The starting design is an antibody Fv modelled against the bacterial large ribosomal subunit protein uL23.

Target sequence: MKVLHNIVKSPCLTEKSSRLQEADGAIAFKVDPRANKIEIGQAVEQLFDVKVAAVRTTMVRGKKKRVGLKSVGRTSDWKKAYITLSEGEIDFLAEL

Starting design: VH: QVQLVQSGAEVRKPGASVKVSCKASGDTSNNLTISWVRQAPGQGLEWMGSILSAIDLTAYAQKFQGRVTITADESTSTAYMELSSLRSEDTAIYYCARYRWRGRKLDSWGKGTLVTVSS VL: DIQMTQSPSTLSASIGDRVTITCRASEGIKNRLAWYQQKPGKAPKLLIYKVSNLQSGAPSRFSGSGSGTDFTLTISSLQPDDFATYYCQQAFFNRSTFGGGTKLEIK

Residues are numbered sequentially along each chain, not by an antibody numbering scheme. All structures and outcomes here are computed, with no binding measurement behind them.

The Fv sits across a hydrophobic surface and the acidic residues beside it. In CDR-H2, heavy L52, I55 and L57 cover target F48, V8, P11 and F92. CDR-H3 sets heavy W101 against target F48, I90 and F92, while heavy R100, R102 and R104 form salt bridges with target D49, E87, E89 and D91. Light R32 also pairs with target D91, and light F92, F93 and N94 in CDR-L3 line target residues 91 to 93. This design is the first baseline.

## Candidate 1: CDR-L3 aromatics

With light F92→Y and F93→M, predicted affinity falls sharply. In the baseline, light F92 rests against target D91 and L93, and light F93 against target F92. The candidate has no reliable pose, so it is unclear whether the added hydroxyl or the lost ring matters more.

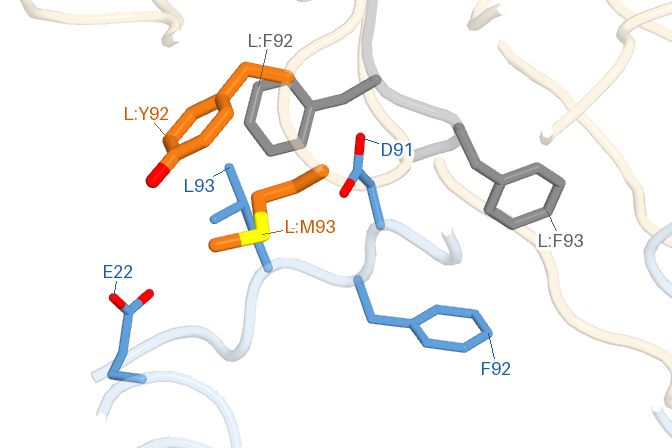
Light F92→Y and F93→M overlaid on the baseline pose near target D91, F92 and L93, with old side chains gray, new ones orange and target residues blue. These views use one predicted model apiece and draw its polar contacts as dashes; only those that persist from model to model count as bonds in the text.

## Candidate 2: CDR-H2 and CDR-L3

Heavy I55→D with light A91→N and N94→F is predicted to bind far more weakly. Light A91 has no consistent contact, but the other mutations put a charge where isoleucine meets target V8 and replace an asparagine that hydrogen-bonds to the target L93 backbone. Either could be costly, though no dependable pose emerges to show it.

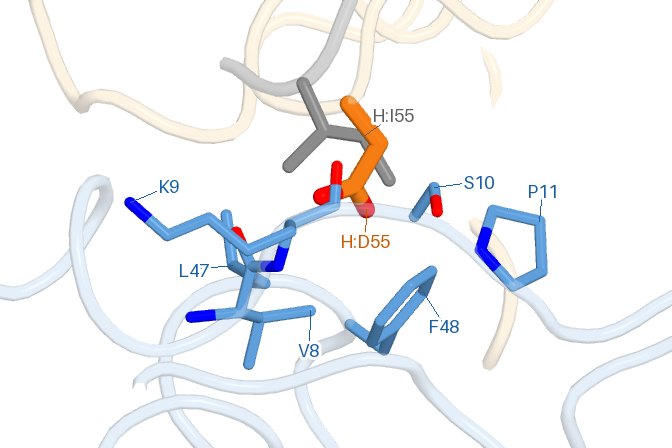
Heavy I55→D overlaid on the baseline pose near target V8, P11 and L47.

## Candidate 3: Moving a tryptophan

Heavy N31→T and W101→L with light F92→W are predicted to be very harmful. Heavy T31 still meets target L47, but heavy L101 keeps only target F92, losing F48 and I90. Light W92 merely grazes target D91. The binder shifts, and heavy R104 leaves target E89. Leucine is probably too small to span the patch that tryptophan covers.

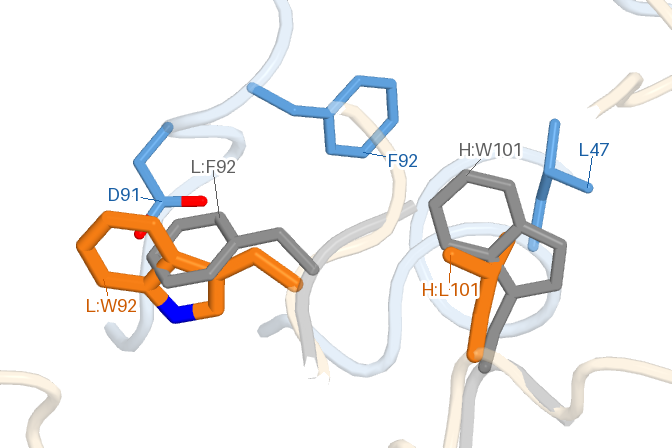
Heavy W101→L and light F92→W near target L47, D91 and F92, with the baseline overlaid on the new pose.

## Candidate 4: Proline and glycine

Predicted affinity drops steeply with heavy L57→P, light N31→Q and light F93→G. Light N31 only brushes target E89, whereas heavy L57 and light F93 both cover target F92. The pose is uncertain, but proline and glycine plausibly strip that cover and disturb the loops.

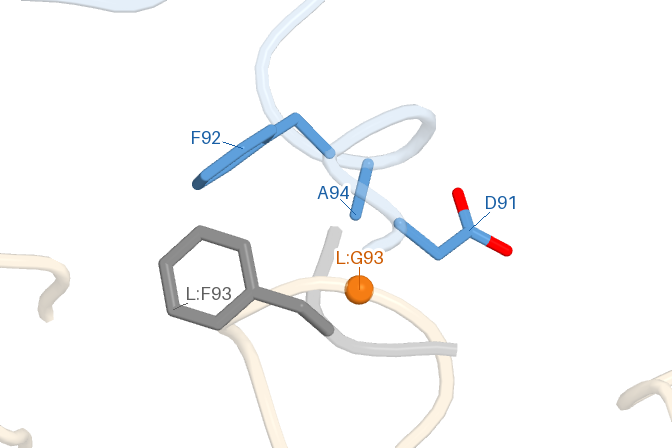
Light F93→G near target D91, F92 and A94.

## Candidate 5: CDR-H3 charges

The candidate carrying heavy R100→Q, heavy R102→E and light F93→M is predicted to bind much more weakly. Both arginines pair with target D49 in the baseline, and heavy R102 also reaches target E87. Glutamine removes one charge, and glutamate would face two acids. Repulsion is a reasonable guess, although light F93 changes too and no clear pose forms.

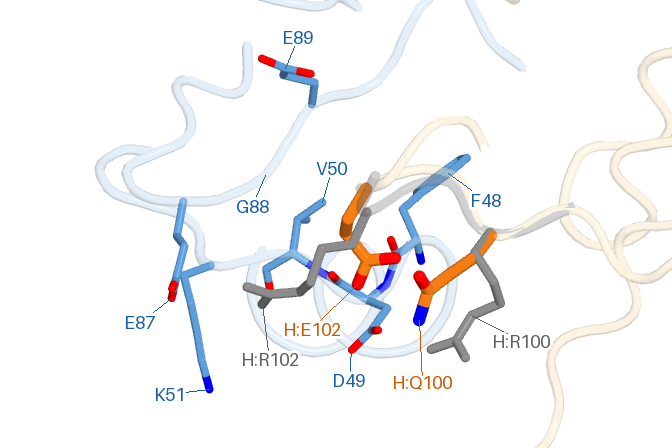
Heavy R100→Q and R102→E overlaid on the baseline pose near target D49 and E87.

## Candidate 6: Larger side chains

Heavy L52→M, heavy L57→Y and light F93→W lower predicted affinity. Heavy M52 keeps target F48 and adds L47, but heavy Y57 and light W93 both lose target F92. The binder moves, breaking the salt bridges from heavy R100 to target D49 and heavy R102 to target E87. The extra bulk seems to displace it.

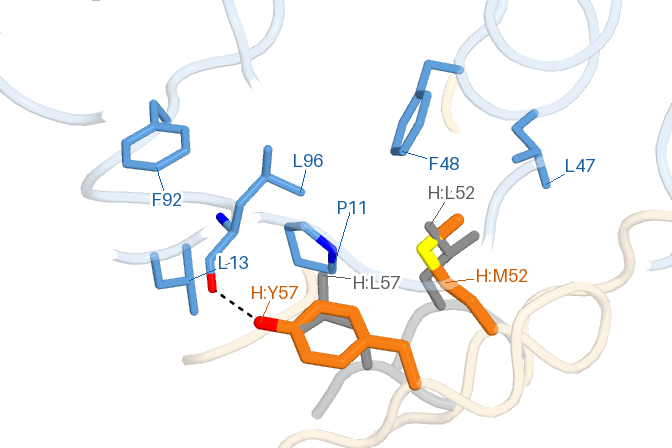
Heavy L52→M and L57→Y near target P11, L47, F48 and F92.

## Candidate 7: CDR-H1 and CDR-L3

Heavy N31→L together with light F93→T is predicted to be strongly harmful. Leucine looks a reasonable partner for target L47, which the asparagine touches, while threonine offers target F92 much less surface than phenylalanine. Without a trustworthy pose, the two effects cannot be separated.

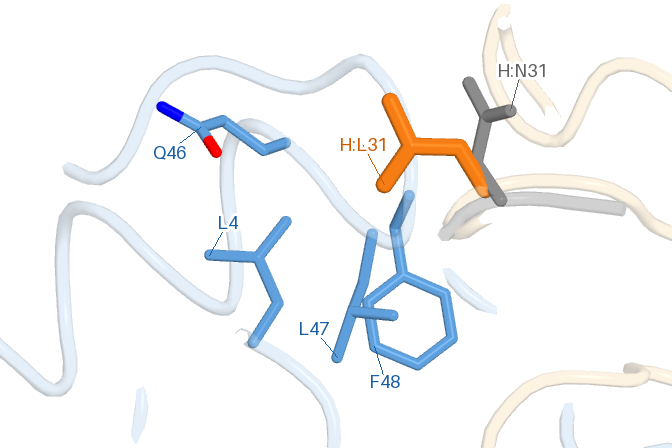
Heavy N31→L near target Q46, L47 and F48.

## Candidate 8: Valine and histidine

With heavy I55→V and R100→H, the Fv is predicted to bind more weakly. Heavy V55 keeps target V8 and adds K9. Heavy H100, shorter and mostly neutral, hardly reaches target D49, and that lost salt bridge is the likelier cost. Target E89 also trades its salt bridge with heavy R104 for one with light R32.

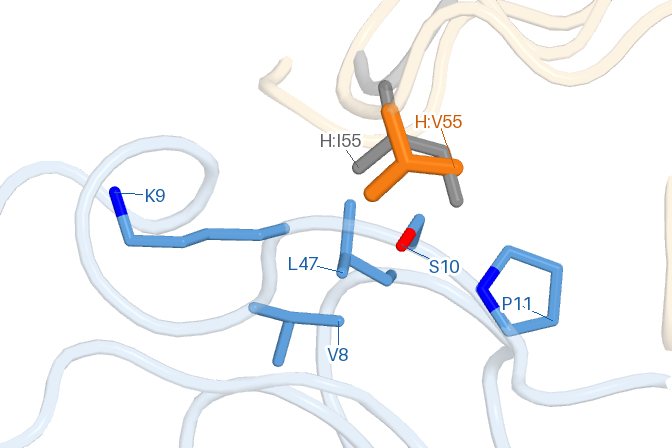
Heavy I55→V near target V8, K9 and P11.

## Candidate 9: Light-chain charges

Light N31→D, R32→K and R95→M raise predicted affinity. Light K32 pairs with both target E89 and D91, where arginine reached only D91. Light M95 settles against target L93, a natural partner for a nonpolar side chain, and light N94 gains target F92. These gains apparently outweigh placing light D31 near the like-charged target E89 and losing heavy R104's salt bridge to it. All three mutations enter the baseline.

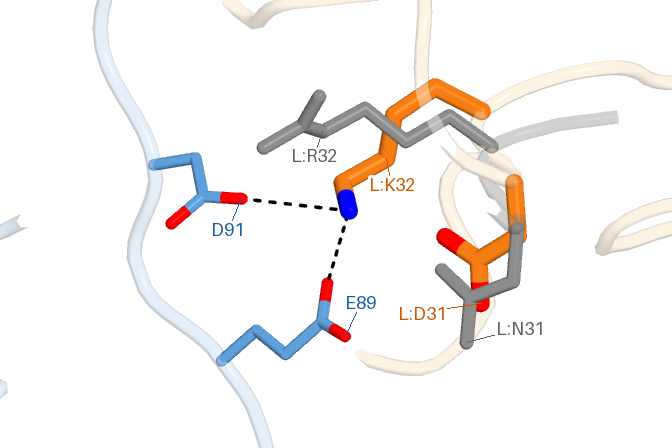
Light N31→D and R32→K near target E89 and D91.

## Candidate 10: Added aromatic bulk

Predicted affinity falls a long way with heavy A59→F and light F93→W. Heavy A59 just touches target L96, and light F93 lies against target F92. Two enlarged side chains may crowd this region, but the model finds no convincing pose to confirm it.

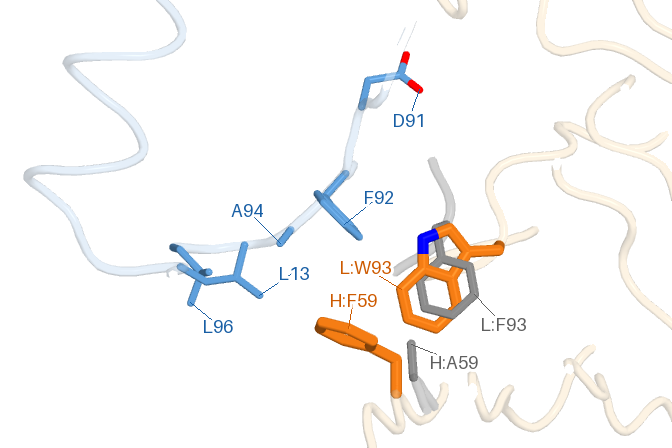
Heavy A59→F and light F93→W near target L13, F92 and L96.

## Candidate 11: Across the light-chain CDRs

Light K32→R, Q55→H and F92→T yield a design predicted to bind more tightly. The restored light R32 pairs only with target D91, light T92 loses target L93, and light position 55 makes no lasting contact before or after. These local changes do not explain the gain. Elsewhere, heavy L52 reaches target L47, heavy W101 gains target I90, heavy G103 makes a backbone hydrogen bond to target E89, and light D31 no longer crowds that acid. This becomes the baseline.

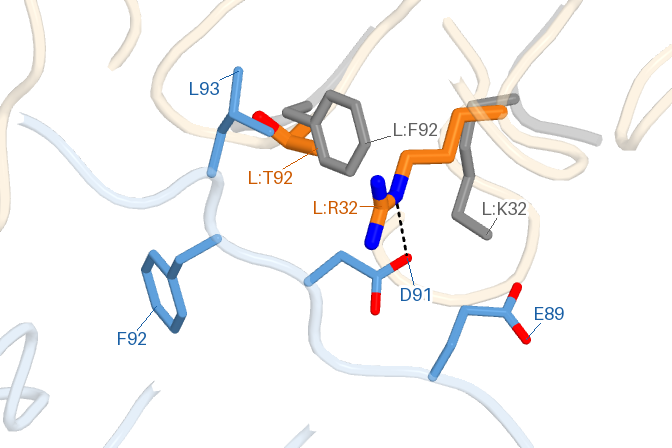
Light K32→R and F92→T near target E89, D91 and L93.

## Candidate 12: CDR-H2 and CDR-H3

Heavy L52→Y, G103→S and R104→V are predicted to do substantial harm. Tyrosine adds bulk against target L47 and F48, serine may strain the backbone that bonds to target E89, and valine cannot keep the salt bridge to target D91. No pose is reliable enough to tell these explanations apart.

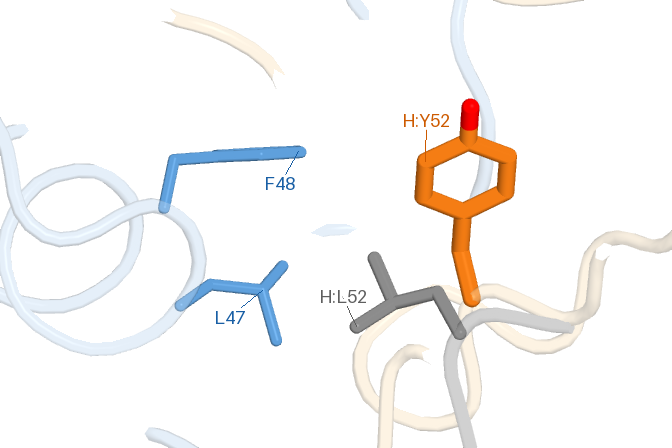
Heavy L52→Y overlaid on the baseline pose near target L47 and F48.

## Candidate 13: Alanine and phenylalanine

Heavy S53→A with light T92→F is predicted to be helpful. Threonine touches only target D91, whereas the restored phenylalanine spans D91, F92 and L93. Light R32 also closes against target D91, though heavy L52 loses target L47. The ring's wider coverage is the likely benefit, but heavy A53, which has no stable contact, could act through loop shape. Both mutations are carried forward.

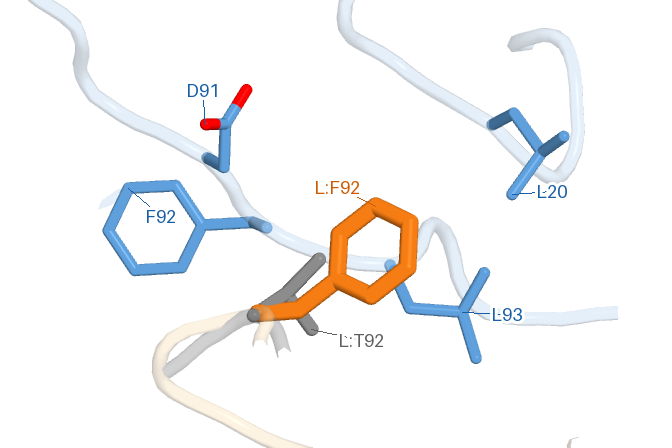
Light T92→F near target D91, F92 and L93.

## Candidate 14: Relocating an arginine

Heavy L52→F, R100→H and G103→R greatly reduce predicted affinity. They enlarge the side chain facing target F48, remove an arginine paired with target D49, and replace the glycine bonded to target E89. The pose is unresolved, but positive charge apparently cannot just be moved along CDR-H3 in this combination.

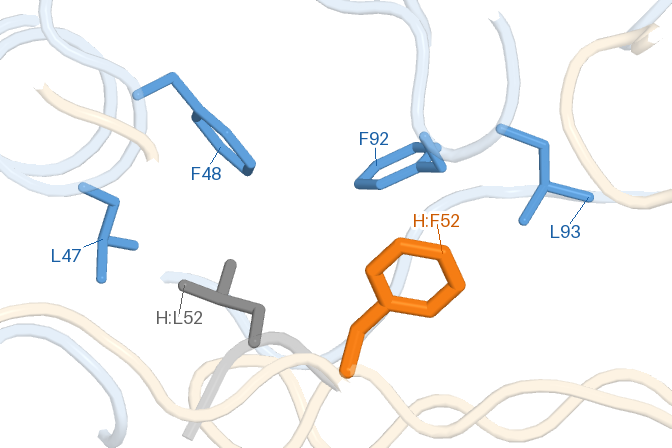
Heavy L52→F near target L47, F48 and F92.

## Candidate 15: Polar contacts

With heavy R100→L, light E27→K and light N94→L, binding is predicted to be weaker. The salt bridges from heavy R100 to target D49 and light E27 to target R19 disappear, as does light N94's hydrogen bond to the target L93 backbone. Neither leucine finds a steady partner. The binder shifts, drawing heavy L57 and W101 off target F92, which suggests that the polar contacts help align the hydrophobic ones.

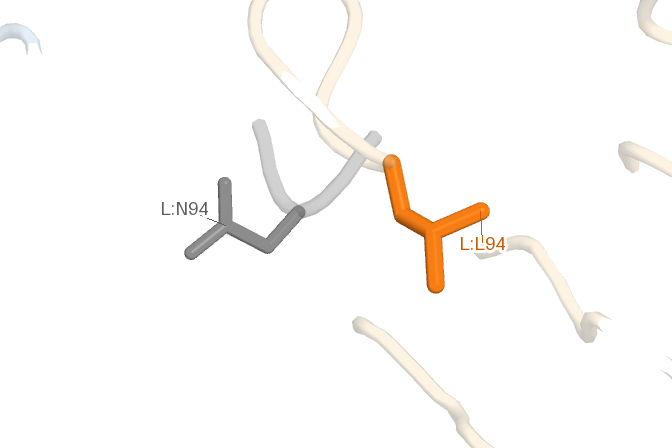
Light N94→L with the baseline overlaid on the new pose, and no target residue close enough to draw.

## Candidate 16: Branched side chains

Predicted affinity falls with heavy A54→V and light F92→T. Heavy V54 makes fuller contact with target H5 than alanine does. Light T92 keeps target D91 and L93 but loses target F92, and light F93 loses a backbone hydrogen bond to target D91. This fits a preference for the ring, although threonine is part of a predicted gain in candidate 11 and is never tested alone.

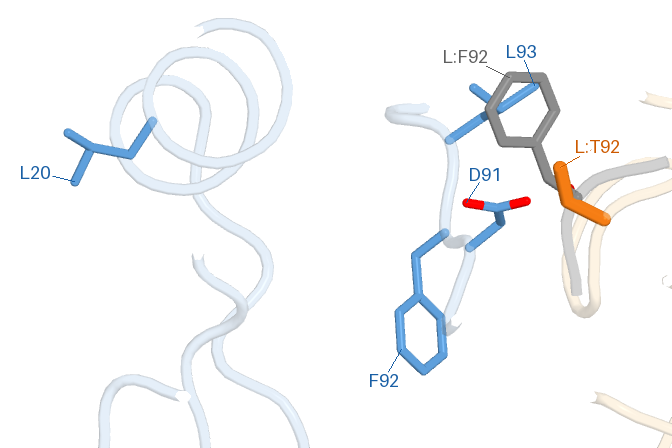
Light F92→T near target D91, F92 and L93.

## The resulting design

Candidate 13 is the best design overall. It has a confidently modelled interface and is predicted to bind far more tightly than the start, from which it differs by heavy S53→A and light N31→D, Q55→H and R95→M.

Final design: VH: QVQLVQSGAEVRKPGASVKVSCKASGDTSNNLTISWVRQAPGQGLEWMGSILAAIDLTAYAQKFQGRVTITADESTSTAYMELSSLRSEDTAIYYCARYRWRGRKLDSWGKGTLVTVSS VL: DIQMTQSPSTLSASIGDRVTITCRASEGIKDRLAWYQQKPGKAPKLLIYKVSNLHSGAPSRFSGSGSGTDFTLTISSLQPDDFATYYCQQAFFNMSTFGGGTKLEIK

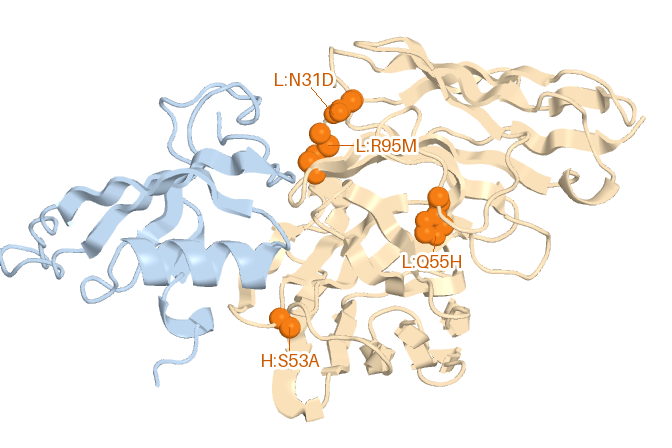
The final complex, with the target pale blue, the binder pale orange and side chains that differ from the start as orange spheres.

## What the target wants

Every candidate combines mutations, so preferences at single positions are inferences. The predictions favor close hydrophobic coverage of target F48, I90, F92 and L93: tryptophan at heavy 101, leucines at heavy 52 and 57, phenylalanine at light 93 and probably 92, and methionine at light 95.

Around that patch, they favor positive side chains facing the acids. Heavy R100 and R102 hold target D49, with R102 also reaching E87. Heavy R104 and light R32 hold target D91, while light K50 and K30 meet target E89 and E22. Light E27 supplies the opposite charge for target R19. Hydrogen bonds involving heavy G103 and light F93 and N94 appear to keep the loops aligned.

The predictions argue against removing the CDR-H3 arginines, enlarging heavy L52, shrinking heavy W101 or putting an acid at heavy 55. Every candidate that replaces heavy R100 or light F93 is predicted to bind more weakly, so both are best left in place.